The target is a bacterial protein containing a flavin reductase-like domain. Its site spans helices, strands and loops, combining positively charged lysines and arginines with a patch of nonpolar and aromatic side chains.

Target sequence: MDVLKPTNLIEVVADSVQYRKSVSKFATGIAIITCEDDDGKVHGMTINSFTSISLDPPTVLISLKPGKAHRLITKSGRFGASILSEAQQDHSSHFSGRPQESLVPDFAIRHSVPTLRQCLAWFECDISERVQVHDHTLFLARVRHCDGIDGSPLMFFGSQYHRPVIASQINA

The binder is an 81-residue helical miniprotein that meets this site mainly through its third helix.

Starting binder sequence: SSLLEEYAQDPGNFDLLVAEFERLISKVKDQKVKDKAQEHLEDFQDFFAWGYDVMGGPVEEYRKIAQKFIKKFEEILGEDN

Predicted structure:
Amino acid sequence: MDVLKPTNLIEVVADSVQYRKSVSKFATGIAIITCEDDDGKVHGMTINSFTSISLDPPTVLISLKPGKAHRLITKSGRFGASILSEAQQDHSSHFSGRPQESLVPDFAIRHSVPTLRQCLAWFECDISERVQVHDHTLFLARVRHCDGIDGSPLMFFGSQYHRPVIASQINA
Amino acid sequence: SSLLEEYAQDPGNFDLLVAEFERLISKVKDQKVKDKAQEHLEDFQDFFAWGYDVMGGPVEEYRKIAQKFIKKFEEILGEDN
């Protein structure tokens, strides 16, 4: 009977390829994170790490690796977020390294940050906390203003874009 | 540039690709060229990192996107006299 040494389980982690495949089964929307650069131009970045955290106070979370958006919002303390509709896959591609030649993004400066003028929902966010987690920073942010419209989202599932099948569309 | 092309073949090499960009930038003599190359790298990190992130972006186009960025990056470096 070997009861003297517990097995060290701290080094057992999931295979990284299998982990990415498995998390891809969690369907998400798509958002564009927006901020102004040092020249006053709007910089945008596609994410799907947008999460609602609290109703009171209204709080969201985003998760970013190092890069231009990370640097700019760390400096400014604020960002915009725009939830994409099913018709806006071109915006997702544009802000994720596939510039769309015919697309000229239409931004609005709401009160203090840019957002897409047309989107399902937009959020003006002030960063309240940052948490370093390995190679990502979690940005917790208070939502100062937001609004939205009815419509169908652009979805991400299985590492691919999808458009939802809505019950009214099935019955129509 | 051969390491850039090698790392561009597989999105799993993203961090290696970024490190190779940084190594090449460190050899640039002209500060204006260095700043331009660094900004190009930051744009690359935002636009392509999503393809490797935990939740994953669409990876089928990674190779083409990375090759376009490498080509532009090499043009910027060629401005270093």

All structures and outcomes here are computational predictions, with no experimental measurement behind them. Each trial makes one or more replacements in the incumbent, the best design so far, and is compared with it.

## Trial 1

Would the V54T variant be expected to lose grip on the target?

No, its predicted grip stays about the same, and the incumbent stands. At this third-helix position, valine and the similarly sized threonine both only graze target R20 and V23. Binder W50 loses its hydrogen bond to target N48 at no evident cost.

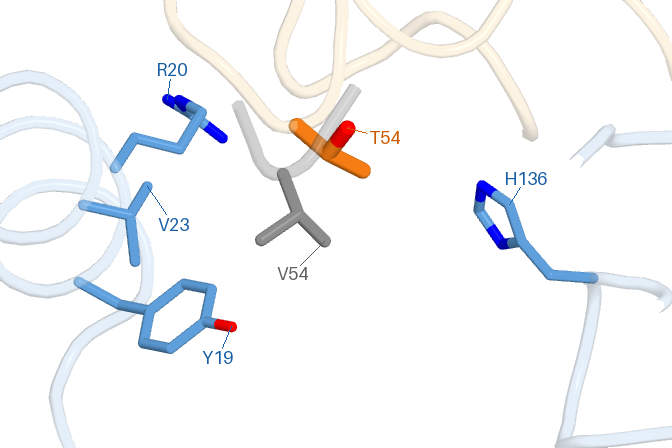
V54T near target R20 and V23, with the old side chain gray, the new one orange and target residues blue. Throughout, dashed lines are the polar contacts of just the one model drawn; the description keeps to bonds found in a majority of the models.

## Trial 2

How would you characterise the effect of E42D on modelled binding?

It is unfavourable: predicted binding suffers, and E42 stays. From the third helix, this glutamate rests against target K68 and forms a salt bridge with target R71. Aspartate keeps the charge but is one carbon shorter, so reach may matter, although the variant cannot be placed reliably enough to tell.

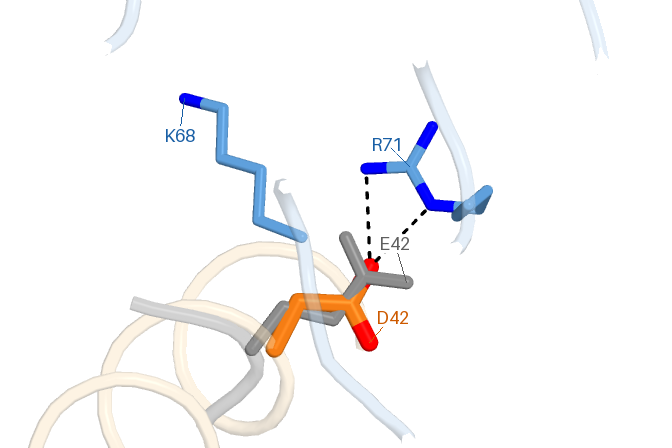
E42D with target K68 and R71.

## Trial 3

What do you predict I65D does to target engagement?

Engagement is probably stronger, and this variant becomes the incumbent. In the fourth helix, isoleucine lies against target G97 and R98, whereas aspartate forms a salt bridge with R98. Pairing with the arginine's charge plausibly outweighs the lost nonpolar contact. Other contacts also shift: binder D15, for example, loses both a salt bridge to target K65 and a likely repulsion from target D135.

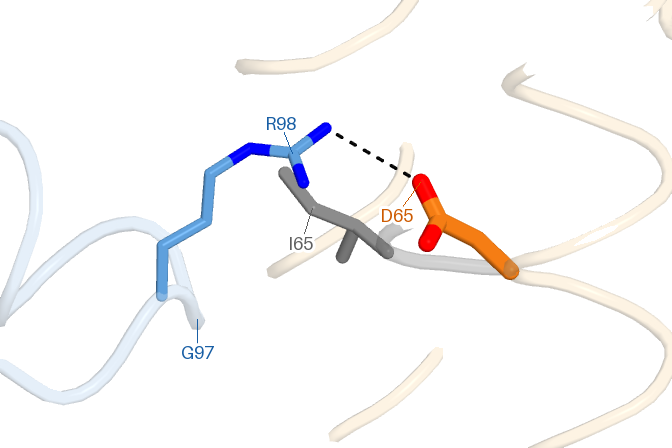
I65D beside target G97 and R98.

## Trial 4

If E39D and D43N are made together, does the modelled grip loosen?

No, it is predicted to tighten, and both replacements join I65D in the incumbent. Beforehand, both third-helix residues form salt bridges with target K68. The shorter D39 keeps its bridge while escaping the like charge of target D37, and neutral N43 only brushes target H43 and K68. Reduced repulsion may help, but neither replacement can be credited alone.

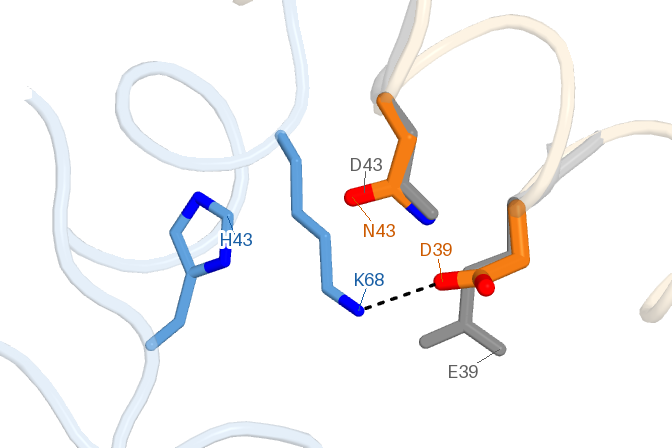
E39D and D43N near target H43 and K68.

## Trial 5

What is the expected effect of D46P on binding?

It is strongly unfavourable: predicted binding suffers greatly, and D46 stays. This third-helix aspartate hydrogen-bonds to target H43 and the backbone of K68 and A69, while nestling against M45, G67 and K68. The variant has no dependable bound arrangement. Proline lacks the carboxylate and may also distort the helix.

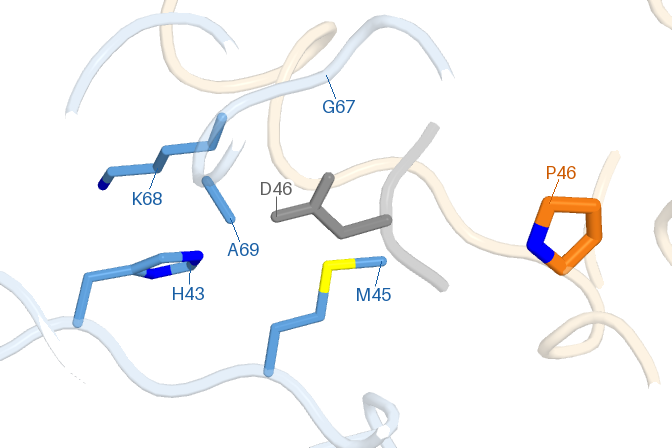
D46P laid onto the incumbent's pose, with target H43, M45, G67, K68 and A69.

## Trial 6

What consequence do you predict for target engagement with W50M?

Engagement is probably weaker, so W50 is kept. From the third helix, tryptophan spreads across target I30, T46, I47, N48, S96, F156 and Y161, and hydrogen-bonds to Y161. Methionine reaches only T46, S96 and F156, suggesting that a slim, flexible chain covers this patch less well than a broad ring.

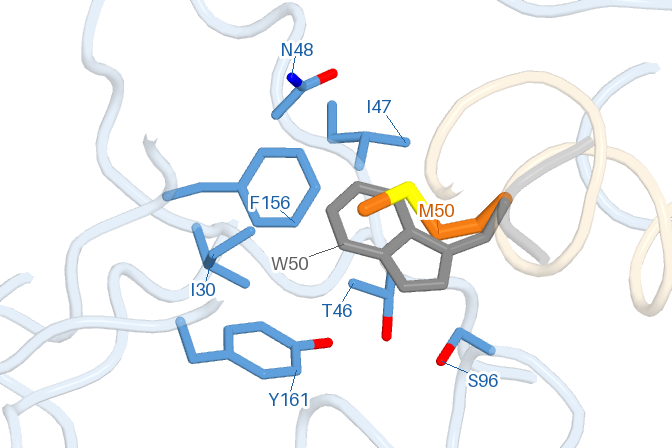
W50M among target I30, T46, I47, N48, S96, F156 and Y161.

## Trial 7

Would the E42K variant be expected to lose grip on the target?

Yes, its predicted grip loosens sharply, and it is set aside. In the incumbent, E42 touches target G67, shares a backbone hydrogen bond with K68 and pairs with R71. Lysine would bring a positive charge to these positive neighbours. Repulsion is a reasonable inference, though no trustworthy bound structure emerges.

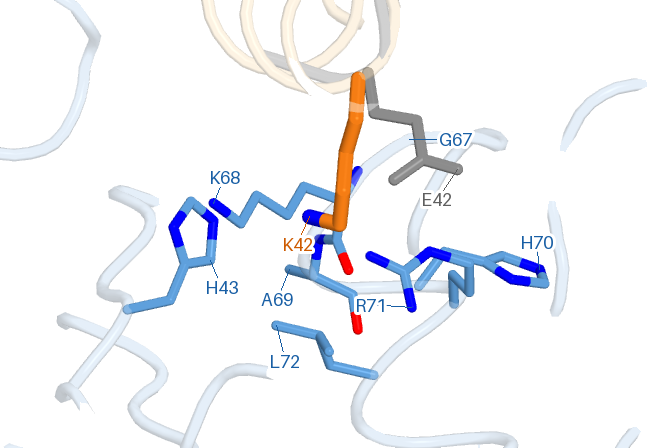
E42K laid onto the incumbent's pose, near target G67, K68 and R71.

## Trial 8

How would you characterise the effect of W50F on modelled binding?

It is neutral: predicted binding is essentially unaltered, and the incumbent keeps W50. Phenylalanine preserves tryptophan's contacts except those with target Y161. Elsewhere, binder Y52 gains a hydrogen bond to target R98, and binder D53 a salt bridge to target R20. These may compensate, but the contrast with methionine suggests that an aromatic ring matters more than tryptophan's hydrogen bond.

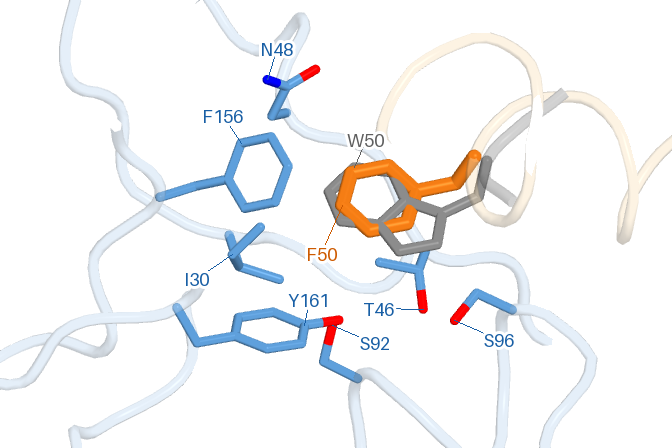
W50F among target I30, T46, N48, S96, F156 and Y161.

## Trial 9

What do you predict D46N does to target engagement?

Engagement is probably far weaker, and the incumbent stands. Asparagine leaves aspartate's partners, instead touching target S96 and hydrogen-bonding to the backbone of target F95. Binder D39 also loses its salt bridge, and binder E42 its backbone hydrogen bond, to target K68. Since asparagine is nearly the same size, the charged carboxylate seems to be what anchors this region.

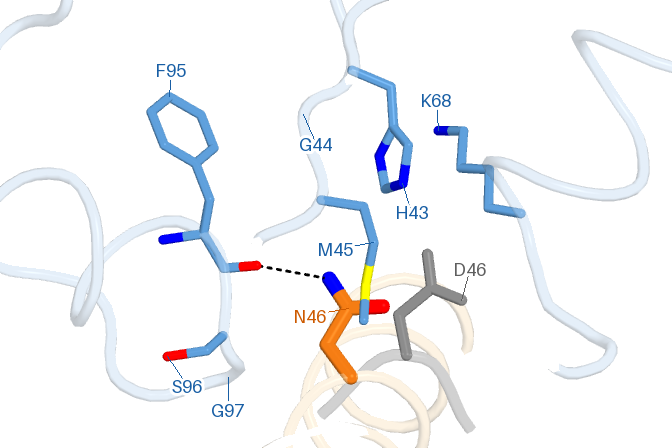
D46N with target H43, K68, F95 and S96.

## Trial 10

If D46A is made, does the modelled grip loosen?

Yes, it is predicted to loosen greatly, so the replacement is dropped. Alanine touches target M45 and S96, but its methyl group cannot reproduce aspartate's hydrogen bonds. The same links from binder D39 and E42 to target K68 disappear, and new contacts from binder F48 and A49 to target K65 apparently cannot compensate.

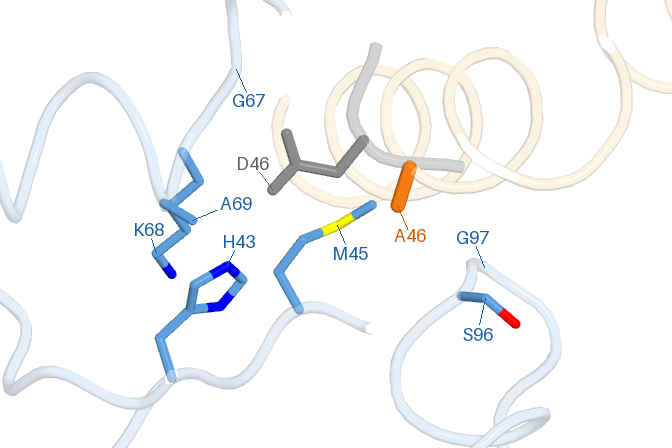
D46A with target H43, M45, K68, A69 and S96.

## Trial 11

What is the expected effect of D46M on binding?

It is strongly unfavourable: computed binding is much poorer, and D46 remains. Methionine lies against target H43, F95, S96 and G97 without aspartate's hydrogen bonds, and binder D39 and E42 again lose links to target K68. Nonpolar bulk appears to be no substitute for precise polar pairing.

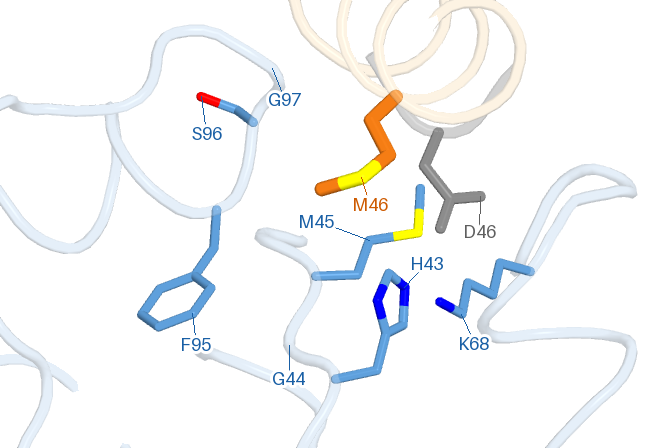
D46M with target H43, F95, S96 and G97.

## Trial 12

What consequence do you predict for target engagement when E42Q and F47R are combined?

Engagement is probably much weaker, and neither is kept. Glutamine removes the charge that pairs with target R71. Binder F47, on the third helix, leans on target G97 and R98, where an arginine could meet repulsion. The variant's placement is uncertain, and the loss cannot be assigned to either replacement alone.

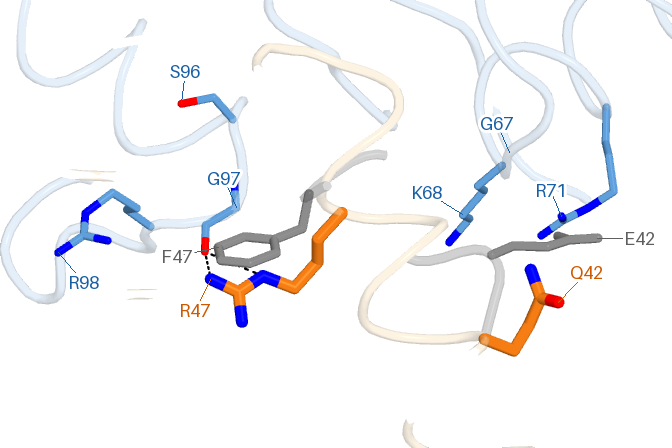
E42Q and F47R with target G67, K68, R71, G97 and R98.

## Trial 13

Would the D46I variant be expected to lose grip on the target?

Yes, its predicted grip loosens severely, leaving the incumbent unchanged. No reliable complex shows where isoleucine sits. Its branched hydrocarbon cannot hydrogen-bond to target H43 or the backbone of K68 and A69, which fits the apparent need for aspartate here.

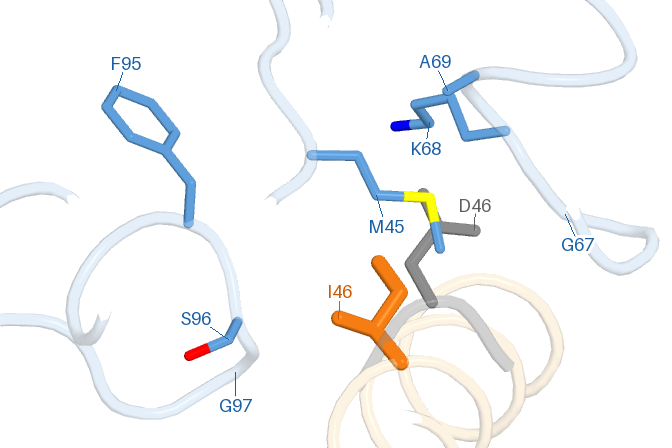
D46I near target M45, G67, K68 and A69.

## Trial 14

How would you characterise the effect of Q45M on modelled binding?

It is neutral: predicted binding hardly changes, and Q45 stays. Both glutamine and methionine rest on target loop residues P66 and G67 from the third helix. Their similar length seems sufficient for this contact, with or without an amide.

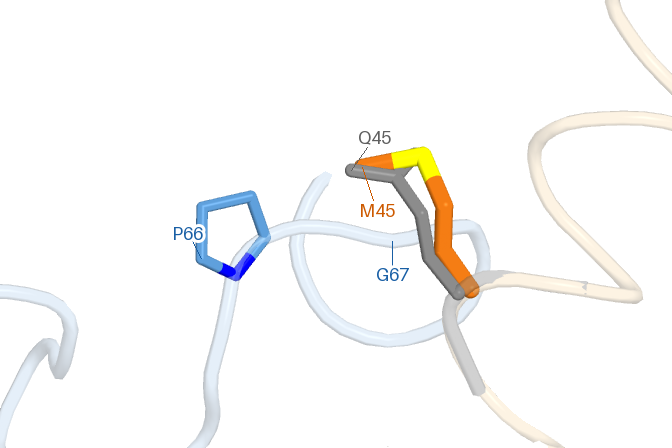
Q45M beside target P66 and G67.

## Trial 15

What do you predict V54H does to target engagement?

Engagement is probably weaker, so V54 is retained. In the incumbent, valine sits against target F156. Histidine instead touches and hydrogen-bonds to target N48, while binder Q45 loses contact with target P66. The larger, polar ring may fit less well, a cost that its new hydrogen bond does not seem to repay.

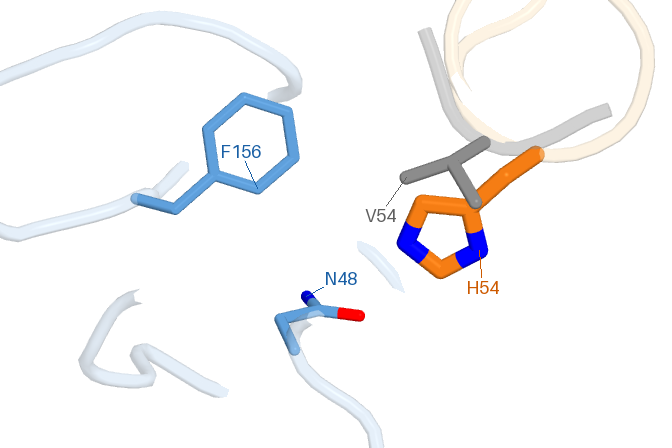
V54H with target N48 and F156.

## Trial 16

If G51N is made, does the modelled grip loosen?

No, it is predicted to tighten greatly, and the variant becomes the incumbent. Glycine at this third-helix position has no lasting contact with the target. Asparagine hydrogen-bonds to target R98 and the backbone of target S96, plausibly adding an attachment without sacrificing others. Replacing flexible glycine may also steady the helix.

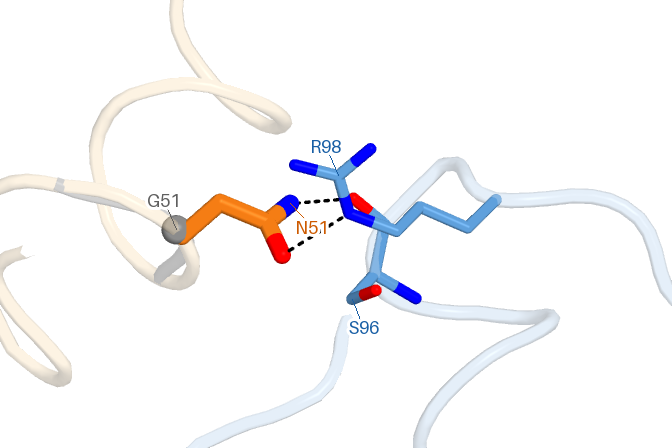
G51N beside target S96 and R98.

## What the target wants

The best design overall carries E39D, D43N, G51N and I65D. It is predicted to bind far better than the start, with a confidently modelled interface.

Final binder sequence: SSLLEEYAQDPGNFDLLVAEFERLISKVKDQKVKDKAQDHLENFQDFFAWNYDVMGGPVEEYRKDAQKFIKKFEEILGEDN

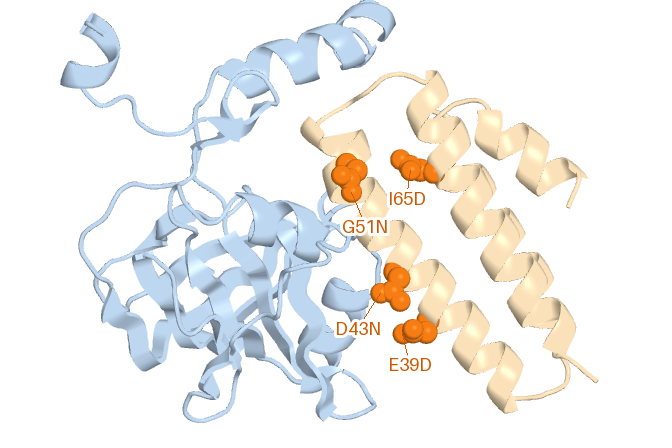
The final complex, with the target pale blue, the binder pale orange and side chains that differ from the start as orange spheres.

The predictions favour acidic binder residues facing the target's positive charges: D39 at K68, the longer E42 at R71, and D65 at R98. They especially favour aspartate at binder position 46, bonded to target H43 and the backbone of K68 and A69. Every alternative tried there fares far worse.

They also favour an aromatic ring, tryptophan or phenylalanine, at binder position 50 over the patch around target I30 and F156, and asparagine at position 51 to bond with target S96 and R98. Binder position 45 accepts glutamine or methionine, and position 54 accepts valine or, in the starting design, threonine.

The predictions argue against replacing binder D46, shortening E42 or reversing its charge, combining E42Q with F47R, and placing methionine at 50 or histidine at 54.